Side-chain edits in a minibinder designed against a YCII-related domain-containing protein

The target is a YCII-related domain-containing protein from Actinomycetes.

Target sequence: MKYLLLAYTSANTWTEEDVSAEEVQRICDFYAQFEKELTESGEWVGSEGLADPSHTRTVRKVGGAPVATDGPYVEAKETLVSFSIVDVASYDRAVEIAARVVDFTGETIEVRPVMQVDFGGDD

Starting binder sequence: SYIYYVFYRVVRPASKLPLEEMLERLKKVLDTLAEAGYLDNLRMFAEIAYREIDPSEYDKLIEFVEDPEVIKVLKEAKAELEAQQ

Structure prediction before any mutation:
Amino acid sequence: MKYLLLAYTSANTWTEEDVSAEEVQRICDFYAQFEKELTESGEWVGSEGLADPSHTRTVRKVGGAPVATDGPYVEAKETLVSFSIVDVASYDRAVEIAARVVDFTGETIEVRPVMQVDFGGDD
Amino acid sequence: SYIYYVFYRVVRPASKLPLEEMLERLKKVLDTLAEAGYLDNLRMFAEIAYREIDPSEYDKLIEFVEDPEVIKVLKEAKAELEAQQ
């Protein structure tokens, strides 16, 4: 089953000190090994990072028509910064995968099942 | 990949830094990715940099980097993304 892993960060997390070359290497090694392991086990579907929240536009119905405005729908202290999809045997496994990333980054991850819907089924 | 996390960890706090310091931080990540052989992540990092920093600063980044492989990736990312505009 596929699970969506949604990563959130606080704006203040990114105002920290300069990152050493050793820290850059440690971060890159972690994600390279993490993705390699999950790819080899067949559990990795993919991931994307999101641009800075300042690039957000919101589209909603206003007066019966779609209207686009700059900025997020809801102002929040924690911001969605990336998503991943894993294909795993259980929800507990998806949570275990997310926990490894949370332990490394200190960021929060929501884990939500991707519902499989067959609209055109070969009935 | 989580390469967007690496970019924002390194550059987003630095968006108000002097140009020279920003270039040093970007070069550090680019050189690290190239040396480690993370070529897909190297390309993705270059593309993020092109989208997120000023075009004149990106050109200076190309001049600042010394590794021919990194220079090639930076130029290819720029050329490809400009063709999409």

All structures and effects on binding described here come from computed models of the complex, and none has been measured.

Variant 1 changes binder Tyr38 to Asn. This loop tyrosine lies against target Cys28 and Ala32 and hydrogen-bonds to Asp29. The variant is expected to be a weaker binder than the starting design, which remains the template. The complex cannot be placed with confidence, so it is unclear whether losing the ring or gaining the amide is responsible.

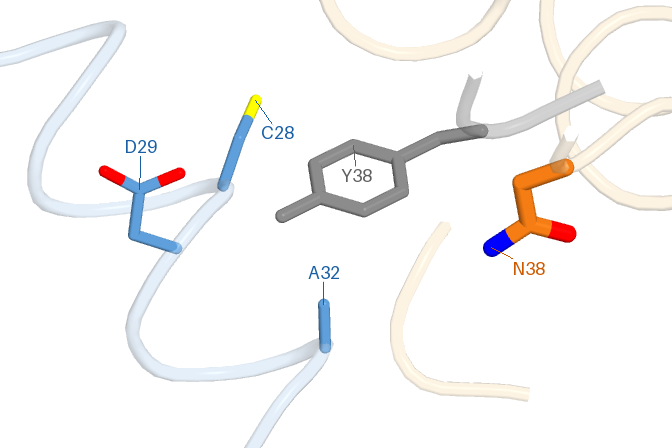
Binder Tyr38 to Asn, with the old side chain in gray, the new one in orange and target Cys28, Asp29 and Ala32 in blue. Throughout, dashed lines are the polar contacts of just the one model drawn; the text follows the consensus of the predictions, so the two can differ.

Variant 2 changes Tyr8 to Leu in the binder's first helix, where the tyrosine contacts target Trp14, Ala51 and Asp52 and hydrogen-bonds to the Asp52 backbone. The modelled interaction gets stronger, and this becomes the template. Leucine only grazes Asp52, but the binder shifts: its Ser1 forms a backbone hydrogen bond with target Glu48, and its Tyr2 reaches target Thr105 and Glu107. Salt bridges to target Glu23 and from binder Lys28 to target Asp18 are lost. The smaller side chain probably lets the helix settle into a better position.

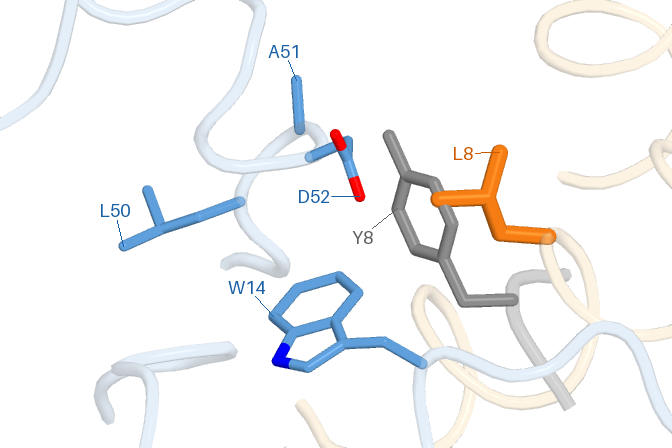
Binder Tyr8 to Leu, with target Trp14, Leu50, Ala51 and Asp52.

Variant 3 combines Tyr2 to Trp, Arg9 to Asn and Arg25 to Glu. Tyr2 touches target Tyr31 and Thr105 and hydrogen-bonds to Glu107, while Arg9 and Arg25 form salt bridges with target Glu17 and Asp18, respectively. The combination underperforms in silico and is set aside. Tryptophan adds contact with target Trp14 and Ile27 but gives up Glu107. Both salt bridges disappear, as does the backbone bond at binder Ser1. Removing positive charge beside an acidic target loop is a plausible cost, although no edit is isolated.

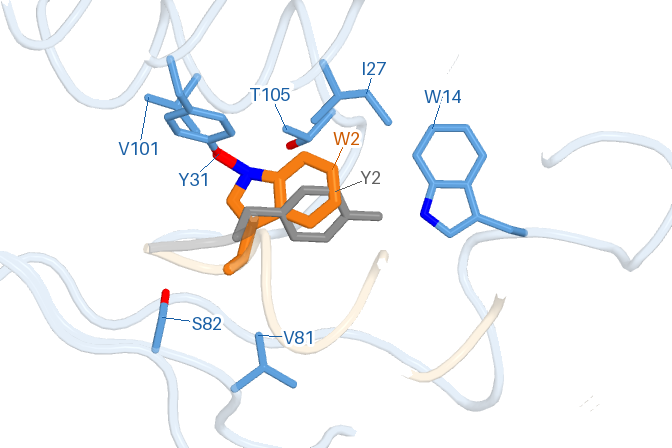
Binder Tyr2 to Trp, with target residues including Trp14, Ile27, Tyr31 and Thr105.

Variant 4 carries Ile3 to Val, Pro13 to Tyr and Tyr38 to Val. Ile3 rests on target Cys28 and Tyr31, Pro13 on target Glu16, and Tyr38 on target Cys28, Asp29 and Ala32. These edits are together predicted to improve binding, and all enter the template. Val3 keeps the isoleucine's partners, Tyr13 meets target Asp18, and binder Arg25 gains a hydrogen bond to the backbone of target Val19. Val38 makes no lasting contact, so a ring there is not indispensable. A better hold on the target's acidic loop may explain the gain.

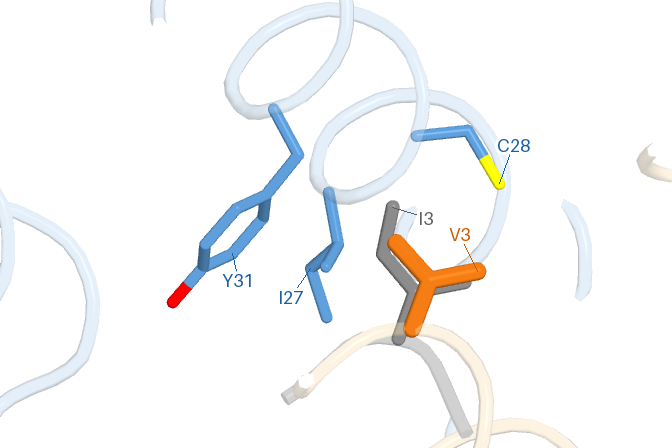
Binder Ile3 to Val, with target Ile27, Cys28 and Tyr31.

Variant 5 introduces Val3 to Ile, Arg9 to Trp and Thr32 to Met. In the template, Val3 contacts target Cys28 and Tyr31, Arg9 contacts target Thr13 and Trp14, and Thr32 contacts target Ala21 and Gln25. The modelled interaction gets much weaker, and the edits are dropped. No reliable binding geometry emerges. Isoleucine was accommodated at position 3 earlier, which casts suspicion on the added bulk at 9 or 32 and the lost charge at 9.

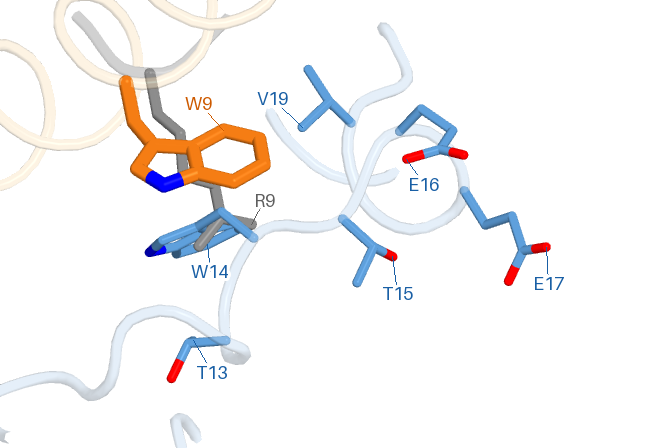
Binder Arg9 to Trp, with target Thr13 through Glu17 and Val19.

Variant 6 makes the edits Leu8 to Tyr, Tyr13 to Gln and Asn41 to Asp. Leu8 touches target Asp52, Tyr13 touches target Asp18, and Asn41, in the binder's third helix, just reaches target Cys28. A much weaker binder is expected, so the template stands. Tyr8 regains its earlier partners and hydrogen-bonds to target His55, Gln13 bonds to the backbone of target Trp14 and Thr15, and Asp41 meets Cys28. These added contacts do not explain the decline, though it agrees with the earlier preference for leucine at position 8.

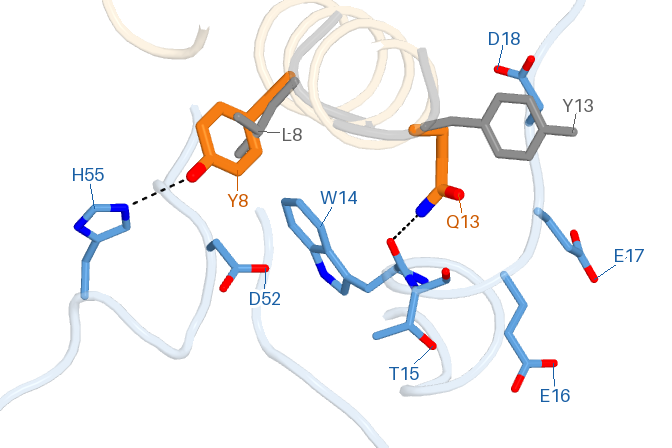
Binder Leu8 to Tyr and Tyr13 to Gln, with target Trp14 through Asp18, Asp52 and His55.

Variant 7 combines Val3 to Thr, Arg9 to Glu and Ala36 to Phe. Val3 sits against target Cys28 and Tyr31, Arg9 sits against target Thr13 and Trp14, and Ala36 brushes target Gln25. The set is predicted to impair binding severely and is discarded. The binder's placement is too uncertain to assign contacts. Any of the edits could contribute, by putting a hydroxyl on a nonpolar patch, a negative charge near the acidic loop, or a large ring where only a methyl group sat.

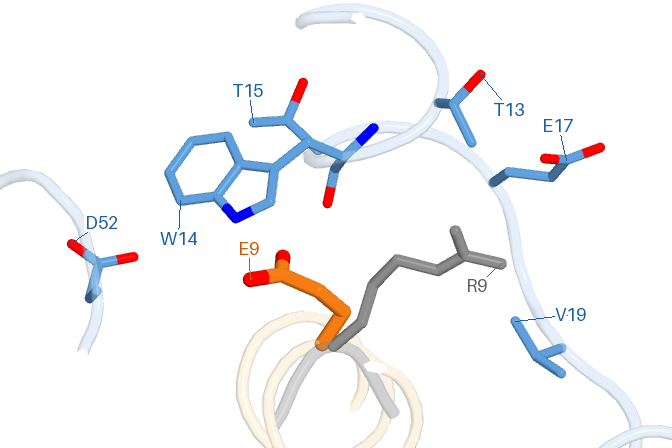
Binder Arg9 to Glu, laid onto the template's pose, with target residues including Thr13, Trp14, Glu17 and Asp52.

Variant 8 changes Glu57 to Asp in the binder's fourth helix, at a position with no persistent target contact. Predicted binding is essentially unchanged, and the template keeps glutamate. Aspartate is also out of contact, and shortening a side chain away from the interface while preserving its charge would be expected to matter little.

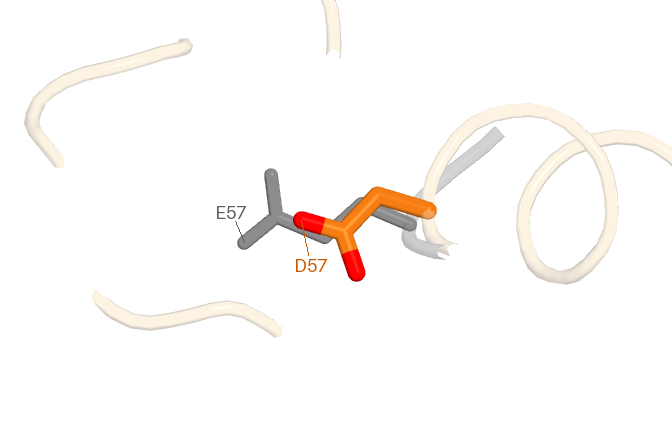
Binder Glu57 to Asp, with no target residue near enough to be drawn.

Variant 9 changes Val3 to Leu, at the binder's contact with target Cys28 and Tyr31. It underperforms the template in silico, and valine stays. Leucine retains those partners and also reaches target Ile27, so lost contact is not the explanation. Its longer side chain, branched farther from the backbone, may fit less well against this target helix.

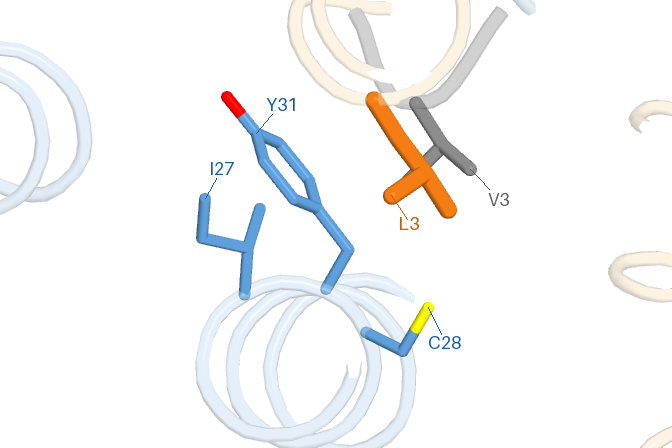
Binder Val3 to Leu, with target Ile27, Cys28 and Tyr31.

Variant 10 carries Tyr5 to Leu, Arg12 to Gly and Arg25 to Leu. Tyr5 lies against target Thr9, Trp14 and Val81, and Arg12 against target Asp52. Arg25 pairs with target Asp18 and hydrogen-bonds to the Val19 backbone. The modelled interaction gets far weaker, and none of the edits is kept. Leu5 preserves the tyrosine's neighbours, but Gly12 loses contact, Leu25 only skims Val19, and binder Tyr13 moves from Asp18 to Val19. Removing positive charges near target aspartates probably contributes, and glycine may also loosen the first helix.

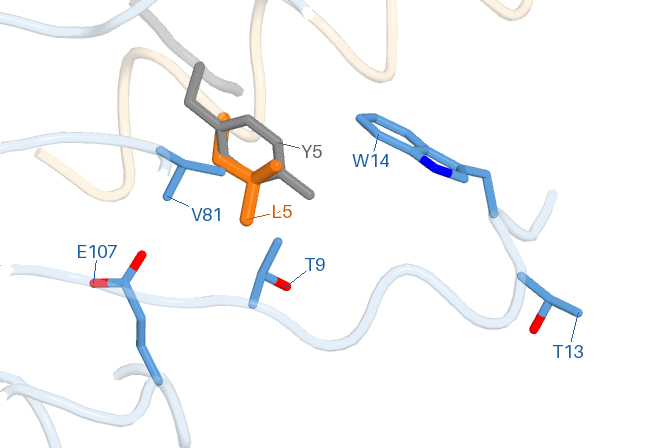
Binder Tyr5 to Leu, with target Thr9, Thr13, Trp14, Val81 and Glu107.

Variant 11 changes Val29 to Met in the binder's second helix, where valine touches target Ala21. The variant performs about as well as the template in silico and is not adopted. Met29 and binder Val6 both gain contact with target Val24, while binder Arg25 loses its bond to the target Val19 backbone and binder Thr32 leaves target Gln25. The gains and losses appear to cancel.

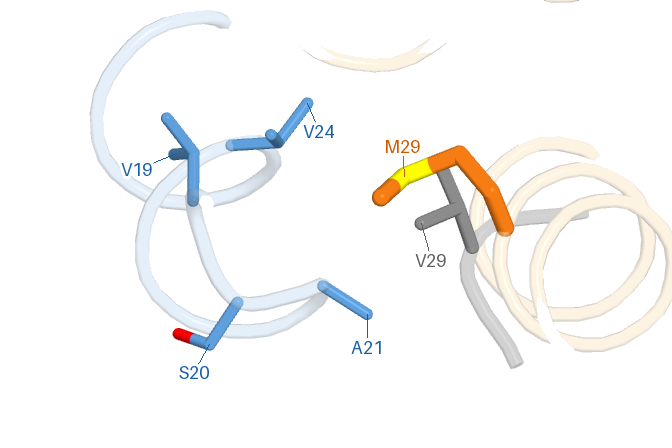
Binder Val29 to Met, with target Val19, Ser20, Ala21 and Val24.

Variant 12 introduces Val6 to Ile, Tyr13 to Leu and Val29 to Ser. The original residues contact target Ile27, Asp18 and Ala21, respectively. This is expected to be a far weaker binder, and the template is retained. Ile6 still meets Ile27, but Leu13 makes only glancing contact along target Trp14 to Asp18, and Ser29 hardly reaches Ala21. Looser packing at 13 and 29 is a likely cause, though their shares cannot be separated.

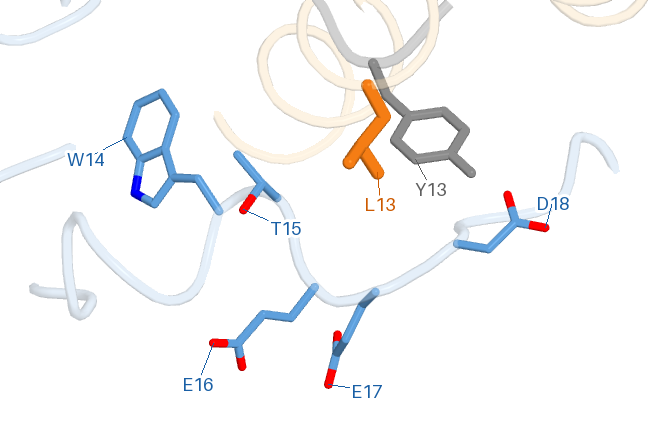
Binder Tyr13 to Leu, with the target loop from Trp14 to Asp18.

Variant 13 combines Arg12 to Lys, Arg25 to Lys and Val38 to His. Arg12 touches target Asp52, Arg25 bonds to target Asp18 and the Val19 backbone, and Val38 has no stable partner. The variant outperforms the template in silico and replaces it. Lys12 forms a salt bridge with Asp52, and Lys25 preserves the arginine's interactions. His38 rests on target Cys28 and hydrogen-bonds to Asp29, much as the starting tyrosine did. Binder Asn41 also settles against Cys28, while binder Val3 leaves it. The gain plausibly comes from adding polar links to target aspartates without sacrificing positive charge.

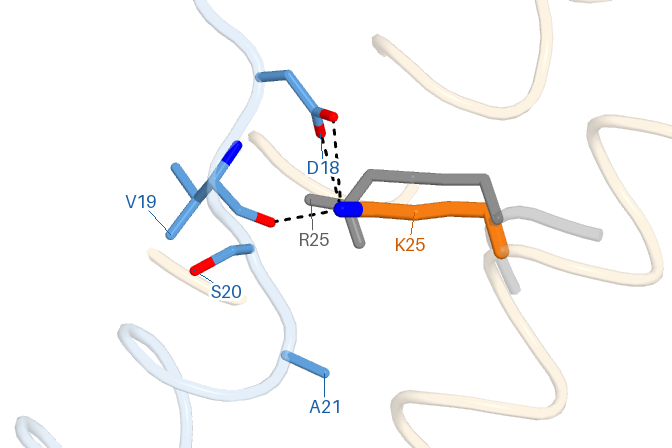
Binder Arg25 to Lys, with target Asp18, Val19, Ser20 and Ala21.

Variant 14 changes Tyr5 to Asn. In the new template, this tyrosine hydrogen-bonds to target Thr9 and Thr13 and lies against Thr9, Trp14 and Val81. The edit is predicted to impair binding and is not carried forward. Asparagine only just reaches Trp14 and Val81, and the hydrogen bonds from binder Ser1 to target Glu48 and binder Tyr2 to target Glu107 are lost. The ring probably both fills this site and helps position the start of the helix.

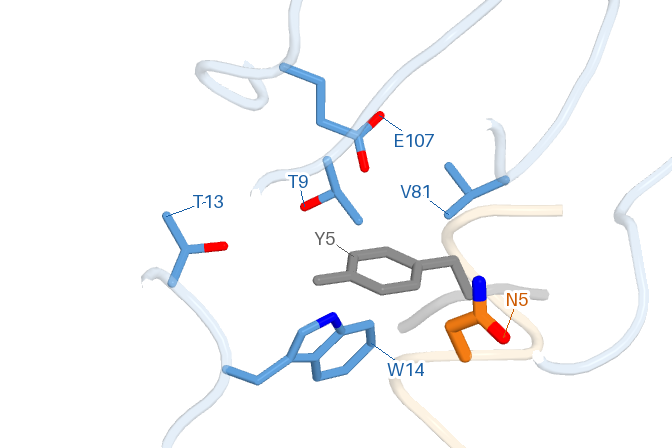
Binder Tyr5 to Asn, with target Thr9, Thr13, Trp14, Val81 and Glu107.

Variant 15 makes the edits Tyr5 to Asp, Leu8 to Ile and Lys28 to His. Tyr5 occupies the site just described, Leu8 contacts target Trp14 and Asp52, and Lys28 touches target Ala21 and forms a salt bridge with Glu22. The modelled interaction gets weaker, leaving the template as it is. Asp5 keeps contact with target Val81 but sits near the like charge of Glu107. Ile8 loses contact, His28 loses the salt bridge, and the hydrogen bonds at binder Ser1 and Tyr2 again disappear. Lost packing and poorer charge matching could both contribute.

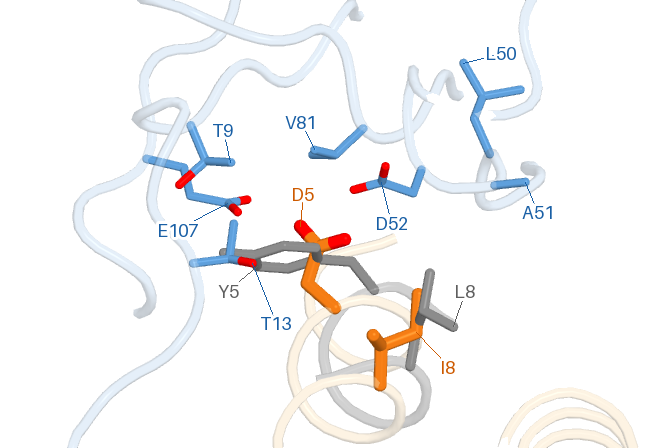
Binder Tyr5 to Asp and Leu8 to Ile, with target residues including Thr9, Thr13, Asp52, Val81 and Glu107.

Variant 16 carries Val6 to Arg, Tyr13 to Leu and His38 to Thr. Val6 contacts target Ile27, Tyr13 contacts target Glu17 and Asp18, and His38 engages target Cys28 and Asp29. Predicted binding is greatly impaired, and the edits are rejected. Arg6 forms salt bridges with target Asp18 and Glu23, Leu13 meets target Trp14, Asp18 and Val19, and Thr38 has no lasting partner. The binder shifts, breaking the links from its Ser1 and Tyr2 to target Glu48, Thr105 and Glu107. The new salt bridges apparently cannot compensate for this displacement.

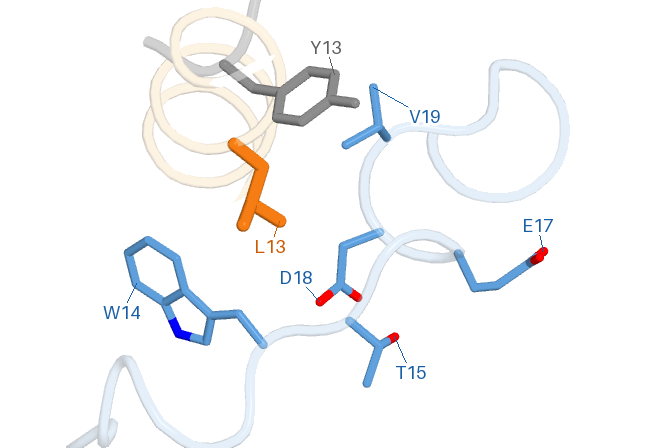
Binder Tyr13 to Leu, with target Trp14, Thr15, Glu17, Asp18 and Val19.

The best design overall is variant 13, which has a confidently modelled interface and is expected to be a far stronger binder than the starting design. Relative to the start, it carries Ile3 to Val, Tyr8 to Leu, Arg12 to Lys, Pro13 to Tyr, Arg25 to Lys and Tyr38 to His.

Final binder sequence: SYVYYVFLRVVKYASKLPLEEMLEKLKKVLDTLAEAGHLDNLRMFAEIAYREIDPSEYDKLIEFVEDPEVIKVLKEAKAELEAQQ

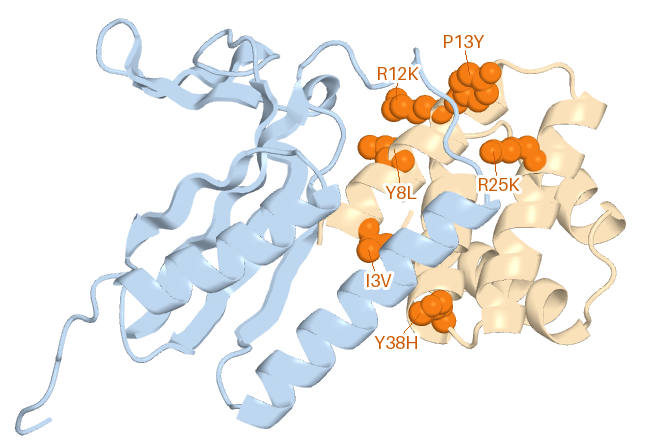
The final complex, with the target in pale blue, the binder in pale orange and side chains that differ from the start as orange spheres.

For this target, the predictions favor an interface carried by the binder's first helix, with support from the second helix and the loop at position 38. The binder's Ser1 backbone bonds to target Glu48, its Tyr2 to target Glu107, and its Tyr5 fills the site beside target Thr9, Trp14 and Val81. Compact nonpolar side chains suit binder positions 3 and 6, facing target Tyr31 and Ile27, and leucine is preferred to tyrosine at 8. Around this core, the models favor positive charge at binder positions 9, 12, 25 and 28, opposite target Glu17, Asp52, Asp18 and Glu22, together with tyrosine at 13 and a hydrogen-bonding ring such as histidine at 38. These last preferences rest largely on combined edits and are less certain.

The predictions argue against leucine at binder position 3, short polar residues at 5, and neutral or acidic replacements for the basic residues. They also caution against adding contacts at the cost of dislodging the start of the first helix.